# Mutating a nanobody against a DUF465 protein

The target is a DUF465 domain-containing protein from Campylobacterales.

Target sequence: MFHEYRDEIKALKNKNPHFNKIFEEHNALDDEISTLETHNADDLKVSTLKKKKLHLKDEIFHMIQEYRAGLI

Starting nanobody sequence: QVQLVESGGALVQPGGSLRLSCAASGFTSGISTMRWYRQAPGKEREWVAYIYERTGSTSYEDSVKGRFTISRDDARNTVYLQMNSLKPEDTAVYYCAKITYERYRIVQISWGQGTQVTVSS

The predicted pose of the binder on its target:
């Protein structure tokens, strides 16, 4: 999904500080979840982080669609 | 169909404050964003502020950061723009917009009619 929009992501990261922030938060959560699952961490903690990551992913893609539509 | 009605625009002196409202009516399903744009005479419409329904995340255009605050009242289905320390450069017609998604596809874009803000001594 992200690879389909590499050009839009580059443009948005460069021009929109909020987009850059949520994109970096998403990637940081992805790394944290991967690390926790490797060490069999608390299931509730992992589930909470996955929900947050999913919400960031949705916002990222919605902003991408807004950029493609000329709304930002 | 979603209808948006902006209100609160006025003539104010530099340094003054205004609160704009954008009341949404009608039904949509899905996740949405609400945002404010402005258009000064002879200029293109520009983005001002953003709020994401699901997370409450906000973002602002650089020239209004620290002066403008977007907020939402879910009970009234209304979004606000609190504008402080107003400058003549803020003079514009202010528009709200609601963008509704089905998964990752835009399915509706709704615009209000706009409200005039004039900052002049």
């Amino acid at each position: 999904m992200f690879h389909e929009y590499r050009d839009e992501i580059k443009a948005l990261k460069n021009k929109n500080p909020h987009f850059n922030k949520i994109f970096e938060e998403h990637n940081a959560l992805d790394d944290e979840i991967s690390t926790l699952e490797t060490h069999n961490a608390d299931d509730l903690k992992v589930s909470t982080l996955k929900k947050k990551k999913l919400h960031l992913k949705d916002e990222i893609f919605h902003m991408i669609q807004e950029y493609r539509a000329g709304l930002i | 169909q979603v209808q948006l009605v902006e209100s609160g625009g006025a003539l104010v002196q530099p340094g003054g404050s205004l609160r704009l409202s954008c009341a949404a009516s009608g039904f949509t399903s899905g996740i949405s964003t609400m945002r404010w744009y402005r258009q000064a005479p002879g200029k293109e419409r520009e983005w001002v502020a953003y709020i994401y329904e699901r997370t409450g995340s906000t973002s602002y255009e650089d020239s209004v950061k620290g002066r403008f605050t977007i907020s939402r009242d879910d009970a009234r289905n209304t979004v606000y723009l609190q504008m402080n320390s107003l400058k003549p450069e803020d003079t514009a017609v202010y528009y709200c917009a609601k963008i509704t998604y089905e998964r990752y596809r835009i399915v509706q874009i709704s615009w209000g009619q706009g409200t005039q803000v004039t900052v002049s001594s």

All structures and binding outcomes here are computed predictions, not measurements.

## Trial 1: threonine 58 to histidine, tyrosine 104 to lysine

The starting design is the first reference. Its Thr58 grazes target His18, while its Tyr104, in CDR3, rests against target Met1, Asp58 and Phe61 and hydrogen-bonds to Asp58.

The variant is predicted to be a worse binder than the reference and is dropped. It has no reliable pose to inspect. Losing the broad aromatic contact at 104 is a plausible cause, though the histidine may contribute.

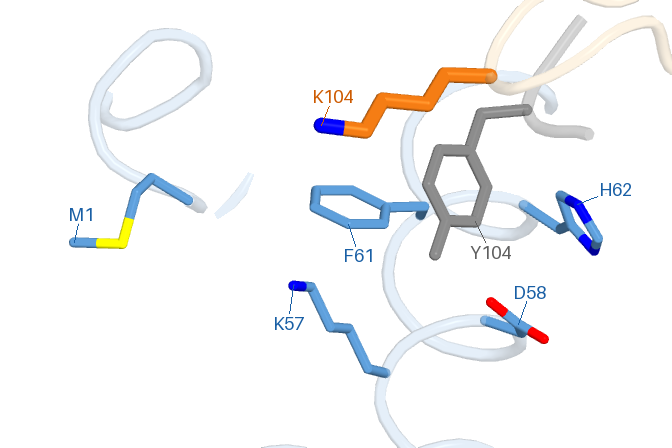
Tyrosine 104 to lysine, with the old side chain in gray, the new one in orange, and target Met1, Lys57, Asp58, Phe61 and His62 in blue. Here and below, any dashes link polar atoms that lie close in one sampled model; the text counts only contacts that most of the models share.

## Trial 2: tyrosine 104 to aspartate

Binder Tyr104, which spans target Met1, Asp58 and Phe61, now changes alone.

The predicted effect is a probable impairment, so the reference stands. The new contacts are uncertain. Aspartate is short and charged, and likely replaces neither the ring's packing against target Phe61 nor the hydrogen bond to Asp58.

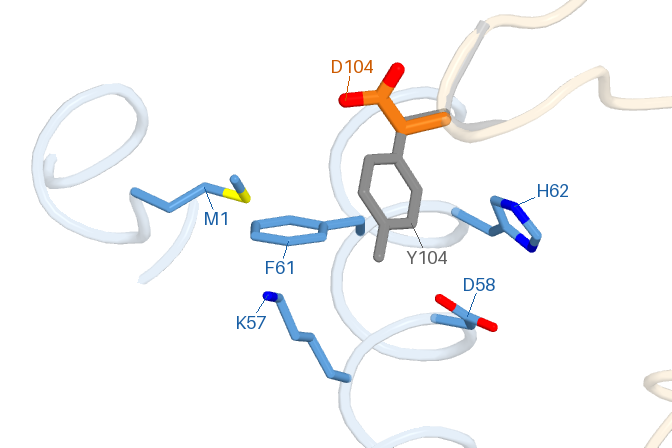
Tyrosine 104 to aspartate, beside target Met1, Asp58 and Phe61.

## Trial 3: tyrosine 50 to threonine, tyrosine 101 to leucine

Binder Tyr50, in CDR2, contacts target His18, Glu59 and Met63 and hydrogen-bonds to Glu59. Binder Tyr101, in CDR3, lies against target His62 and Glu66, hydrogen-bonding to Glu66 and the His62 backbone.

These mutations are expected to leave the binder far less able to bind, and neither is kept. No dependable pose emerges. Removing both rings probably strips packing from the target helix, but their shares of the loss cannot be separated.

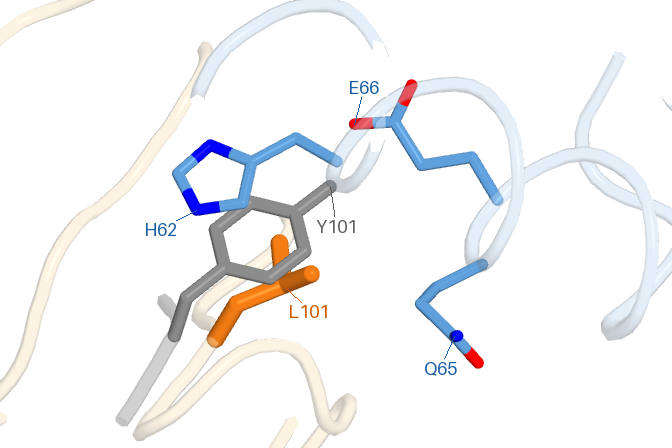
Tyrosine 101 to leucine, beside target His62, Gln65 and Glu66.

## Trial 4: serine 57 to threonine

Binder Ser57, in CDR2, only brushes target His18 and Glu59.

Assessed against the target, the variant is predicted to bind about as strongly as the reference, so serine stays. Thr57 now rests against target His18. Threonine keeps the hydroxyl and adds a methyl group, apparently too little extra surface to matter.

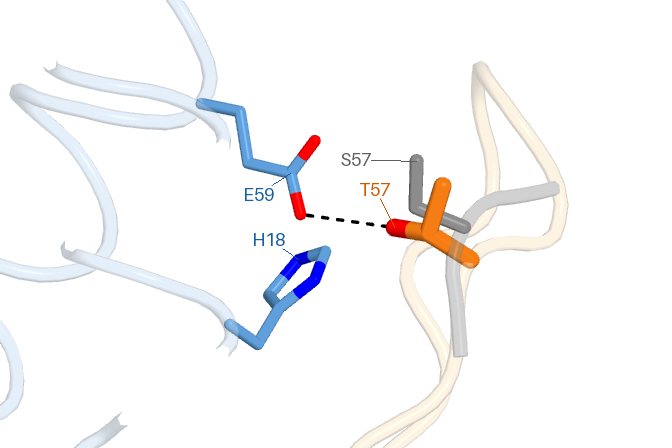
Serine 57 to threonine, beside target His18 and Glu59.

## Trial 5: isoleucine 99 to threonine

Binder Ile99, in CDR3, presses against target Glu66 and Leu71.

The modelled grip tightens, and this variant becomes the reference. Thr99 only skims those residues. Binder Tyr50 also loses its packing against target Glu59, and binder Tyr101 its hydrogen bond to the target His62 backbone, so the contacts do not explain the gain. Possibly a smaller, polar side chain is a better neighbor for the charged Glu66.

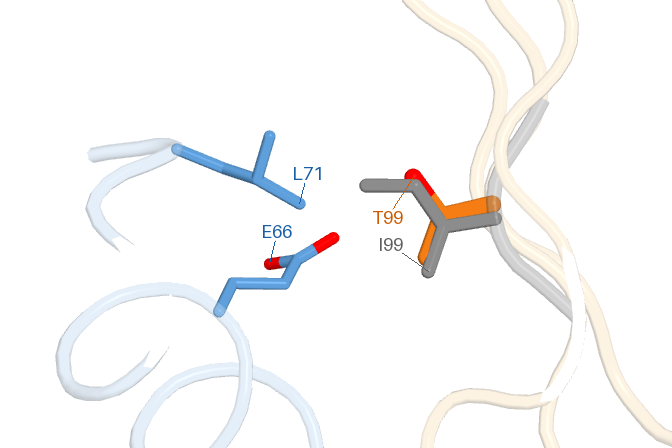
Isoleucine 99 to threonine, beside target Glu66 and Leu71.

## Trial 6: tyrosine 104 to isoleucine

In the new reference, binder Tyr104 lies against target Asp58 and Phe61 and hydrogen-bonds to Asp58.

Carrying isoleucine here, the binder is expected to attach less firmly, and tyrosine stays. Ile104 keeps the contact with target Phe61 but loses Asp58. With lysine, aspartate and isoleucine variants all falling short, the site seems to favor a side chain that offers a ring and a hydrogen-bonding tip together.

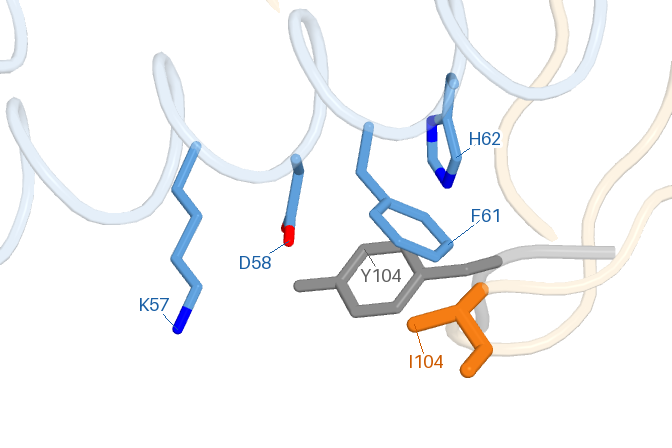
Tyrosine 104 to isoleucine, beside target Lys57, Asp58, Phe61 and His62.

## Trial 7: tyrosine 52 to asparagine

Binder Tyr52, in CDR2, nestles against target Glu59 and His62, hydrogen-bonding to His62 and the Glu59 backbone.

The variant is predicted to be a far worse binder than the reference and is discarded. It cannot be placed on the target with confidence. Asparagine can form hydrogen bonds, but probably lacks the reach and flat surface needed to bridge target residues a helical turn apart.

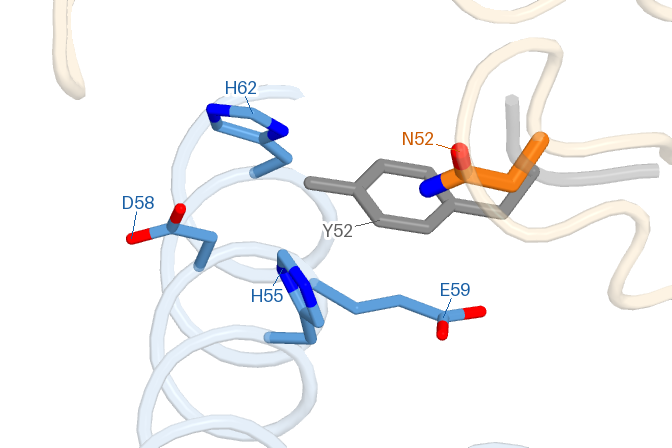
Tyrosine 52 to asparagine, beside target His55, Asp58, Glu59 and His62.

## Trial 8: tyrosine 52 to serine, arginine 54 to aspartate

Binder Tyr52 bridges target Glu59 and His62. Nearby, binder Arg54 leans on target His55 and forms a salt bridge with Asp58.

The prediction for this pair is a large impairment, leaving the reference unchanged. The pose is unresolved. Serine removes the ring, and aspartate may repel target Asp58, but the cost of that charge reversal is unknown, since replacing Tyr52 alone can cause a large loss.

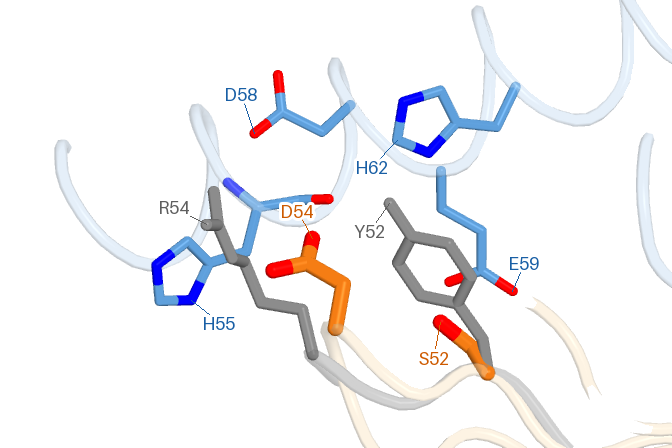
Tyrosine 52 to serine and arginine 54 to aspartate, overlaid on the reference pose beside target His55, Asp58, Glu59 and His62.

## Trial 9: threonine 55 to asparagine, isoleucine 106 to alanine

Binder Thr55, in CDR2, lightly touches target His55 and Glu59. Binder Ile106, in CDR3, sits against target Gln65 and Glu66.

The mutations are expected to leave the binder much less able to bind, and both are dropped. No trustworthy contacts are available. Alanine is probably too small to cover the nonpolar stems of target Gln65 and Glu66, although the asparagine could also be responsible.

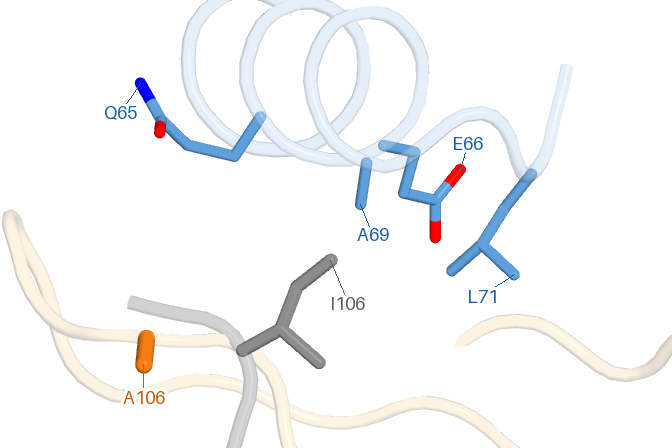
Isoleucine 106 to alanine, beside target Gln65, Glu66, Ala69 and Leu71.

## Trial 10: tyrosine 52 to threonine

Binder Tyr52 supplies both packing and hydrogen bonds to target Glu59 and His62.

Against the target, the variant is computed to bind far less strongly than the reference, which stands. Again the pose is uncertain. Threonine has a hydroxyl but holds it close to the backbone, suggesting that tyrosine matters for its ring and for where that ring places the hydroxyl.

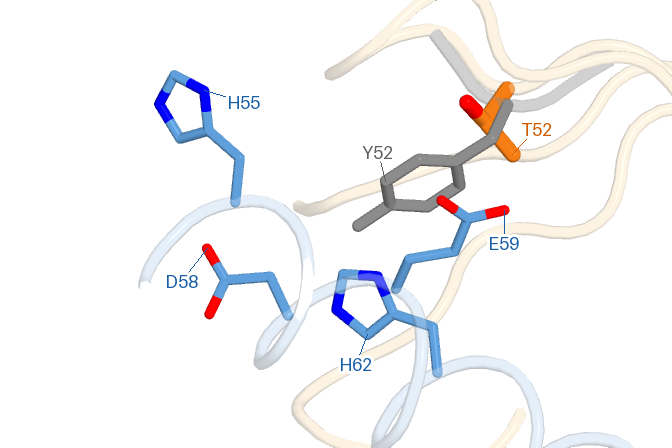
Tyrosine 52 to threonine, overlaid on the reference pose beside target His55, Asp58, Glu59 and His62.

## Trial 11: threonine 58 to isoleucine, isoleucine 109 to valine

Binder Thr58, in CDR2, makes glancing contact with target His18. Binder Ile109, in CDR3, rests against target Leu71.

The predicted grip tightens, and both mutations join Thr99 in the reference. Ile58 and Val109 keep essentially the old contacts. Elsewhere, binder Trp47 gains packing against target Ile72 and binder Tyr50 against target Met63, while binder Tyr101 and Ile106 lose theirs against target Glu66. A small shift toward the target's hydrophobic residues may explain the gain, which cannot be assigned to either mutation alone.

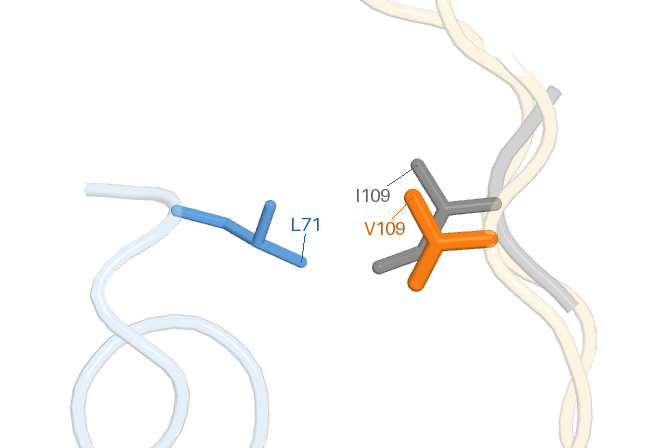
Isoleucine 109 to valine, beside target Leu71.

## Trial 12: arginine 35 to glutamine

Binder Arg35, in CDR1, forms a salt bridge with target Glu66 and lies against Ile72.

Carrying glutamine here, the binder is expected to attach far less firmly, so arginine stays. Gln35 hydrogen-bonds to target Glu66 but loses Ile72, and binder Tyr50 loses its packing against target His18. New contacts from binder Thr33, Tyr37 and Tyr101 do not compensate. Arginine's charge and length probably provide what a shorter, neutral amide cannot.

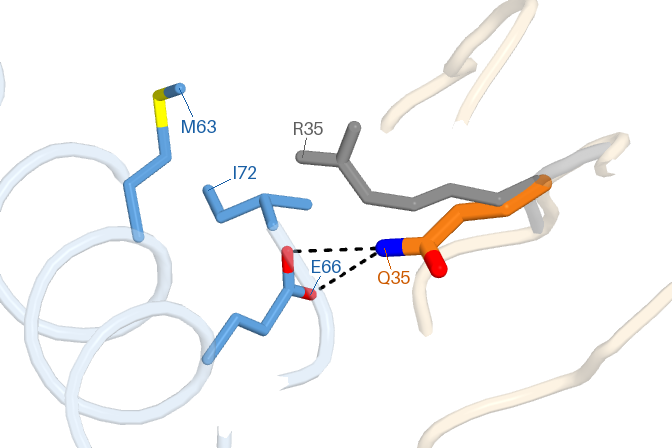
Arginine 35 to glutamine, beside target Met63, Glu66 and Ile72.

## Trial 13: arginine 54 to tyrosine, tyrosine 101 to isoleucine

Binder Arg54 contacts target His55 and pairs its charge with Asp58, while binder Tyr101 rests against target His62.

The variant is predicted to be a much worse binder than the reference and is set aside. Tyr54 and Ile101 still meet target His55 and His62, respectively, but the salt bridge is gone. So are the hydrogen bond from the binder Arg103 backbone to target His62 and the packing gained in trial 11. The lost charge pair is a likely contributor, though removing the ring at 101 may matter too.

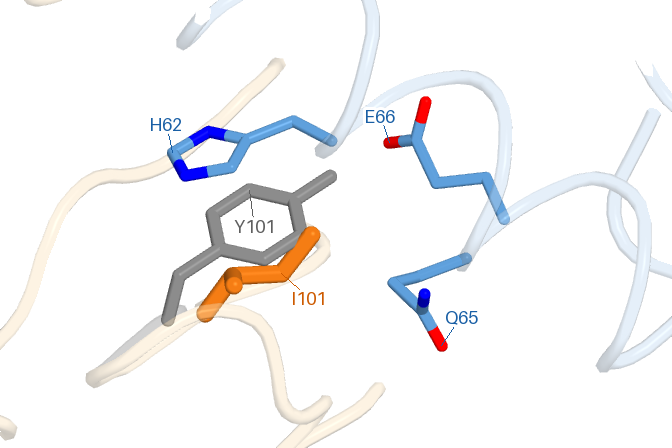
Tyrosine 101 to isoleucine, beside target His62, Gln65 and Glu66.

## Trial 14: arginine 35 to phenylalanine, tyrosine 52 to histidine

Binder Arg35 pairs with target Glu66 and touches Ile72, while binder Tyr52 engages target Glu59 and His62.

The computed verdict is a large impairment, and neither mutation is kept. No convincing pose is found. Phenylalanine cannot form a salt bridge, and histidine probably falls short of tyrosine's hydrogen-bond partners. Either could account for the loss, given the single mutations at these positions.

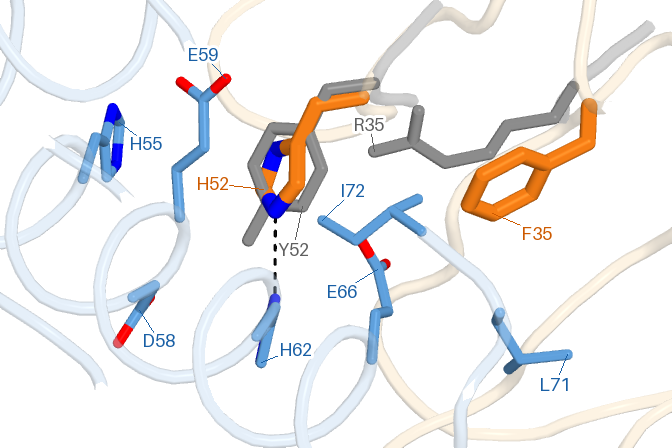
Tyrosine 52 to histidine and arginine 35 to phenylalanine, beside target Glu59, His62, Glu66 and Ile72.

## Trial 15: tyrosine 50 to asparagine, isoleucine 106 to proline

Binder Tyr50 lies against target His18 and Met63 and hydrogen-bonds to Glu59. Binder Ile106 contacts target Gln65.

This pair is expected to leave the binder far less able to bind, so the reference holds. Its contacts cannot be read reliably. Asparagine likely gives up the ring's packing, and proline may distort CDR3, but neither is tested alone.

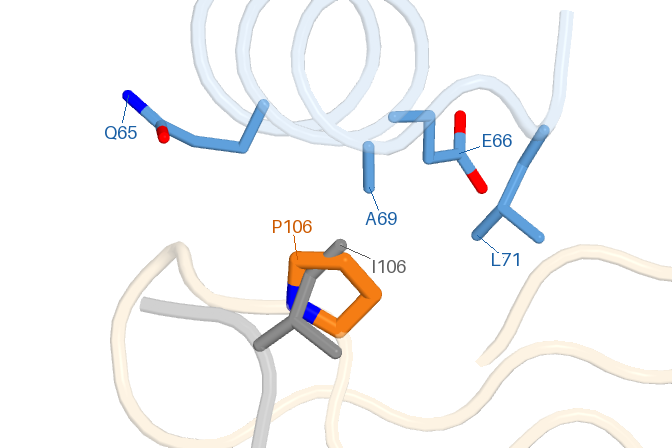
Isoleucine 106 to proline, beside target Gln65, Glu66, Ala69 and Leu71.

## Trial 16: threonine 33 to valine, tyrosine 101 to phenylalanine

In the reference, binder Thr33, in CDR1, just grazes target Glu66, and binder Tyr101 sits against target His62.

Assessed against the target, the variant is predicted to bind more strongly than the reference and replaces it. Val33 and Phe101 keep those contacts. Binder Tyr104 gains packing against target His62, while binder Tyr50 loses it against target Met63. Each mutation removes a hydroxyl that makes no hydrogen bond to the target in the reference, which may lower the cost of shedding water. The credit belongs to the pair.

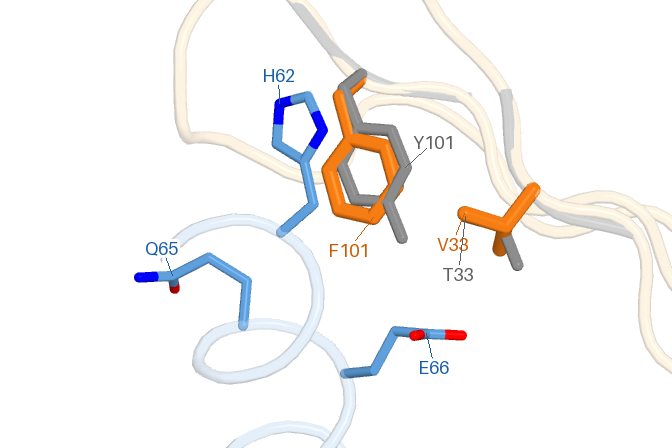
Tyrosine 101 to phenylalanine and threonine 33 to valine, beside target His62, Gln65 and Glu66.

## The resulting design

The best design comes from trial 16 and carries threonine 33 to valine, threonine 58 to isoleucine, isoleucine 99 to threonine, tyrosine 101 to phenylalanine and isoleucine 109 to valine. It is predicted to bind far better than the start, with a confidently modelled interface.

Final sequence: QVQLVESGGALVQPGGSLRLSCAASGFTSGISVMRWYRQAPGKEREWVAYIYERTGSISYEDSVKGRFTISRDDARNTVYLQMNSLKPEDTAVYYCAKTTFERYRIVQVSWGQGTQVTVSS

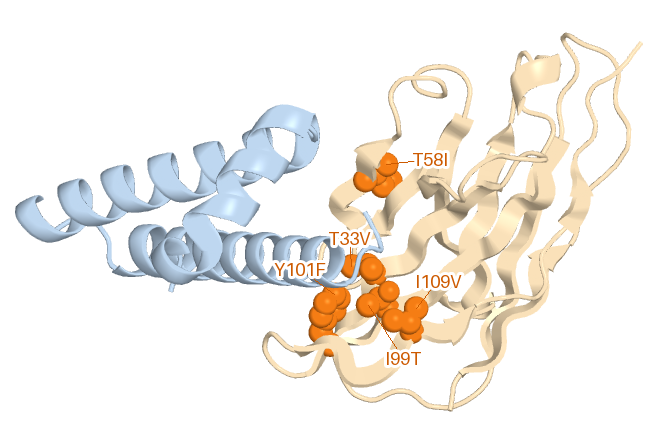
The whole final complex, with the target in pale blue, the binder in pale orange and the side chains that differ from the start as orange spheres.

## What this target wants from a binder

The predictions favor aromatic rings and positive charges along the target helix from His55 to Glu66. The clearest cases are binder Tyr52 at target Glu59 and His62, binder Arg35 at target Glu66, and binder Tyr104 at target Asp58 and Phe61. Binder Tyr50, Arg54 and Ile106 also appear worth keeping, though that evidence comes only from paired mutations.

Around these anchors, the predictions favor modest changes: a small polar residue at binder position 99, valine at 33 together with phenylalanine at 101, and isoleucine at 58 together with valine at 109. Binder Val109 and Trp47 provide hydrophobic partners for target Leu71 and Ile72.

They disfavor replacing the anchoring tyrosines with smaller or charged side chains, and giving up the arginine salt bridges, even when a neutral hydrogen bond takes the place of one.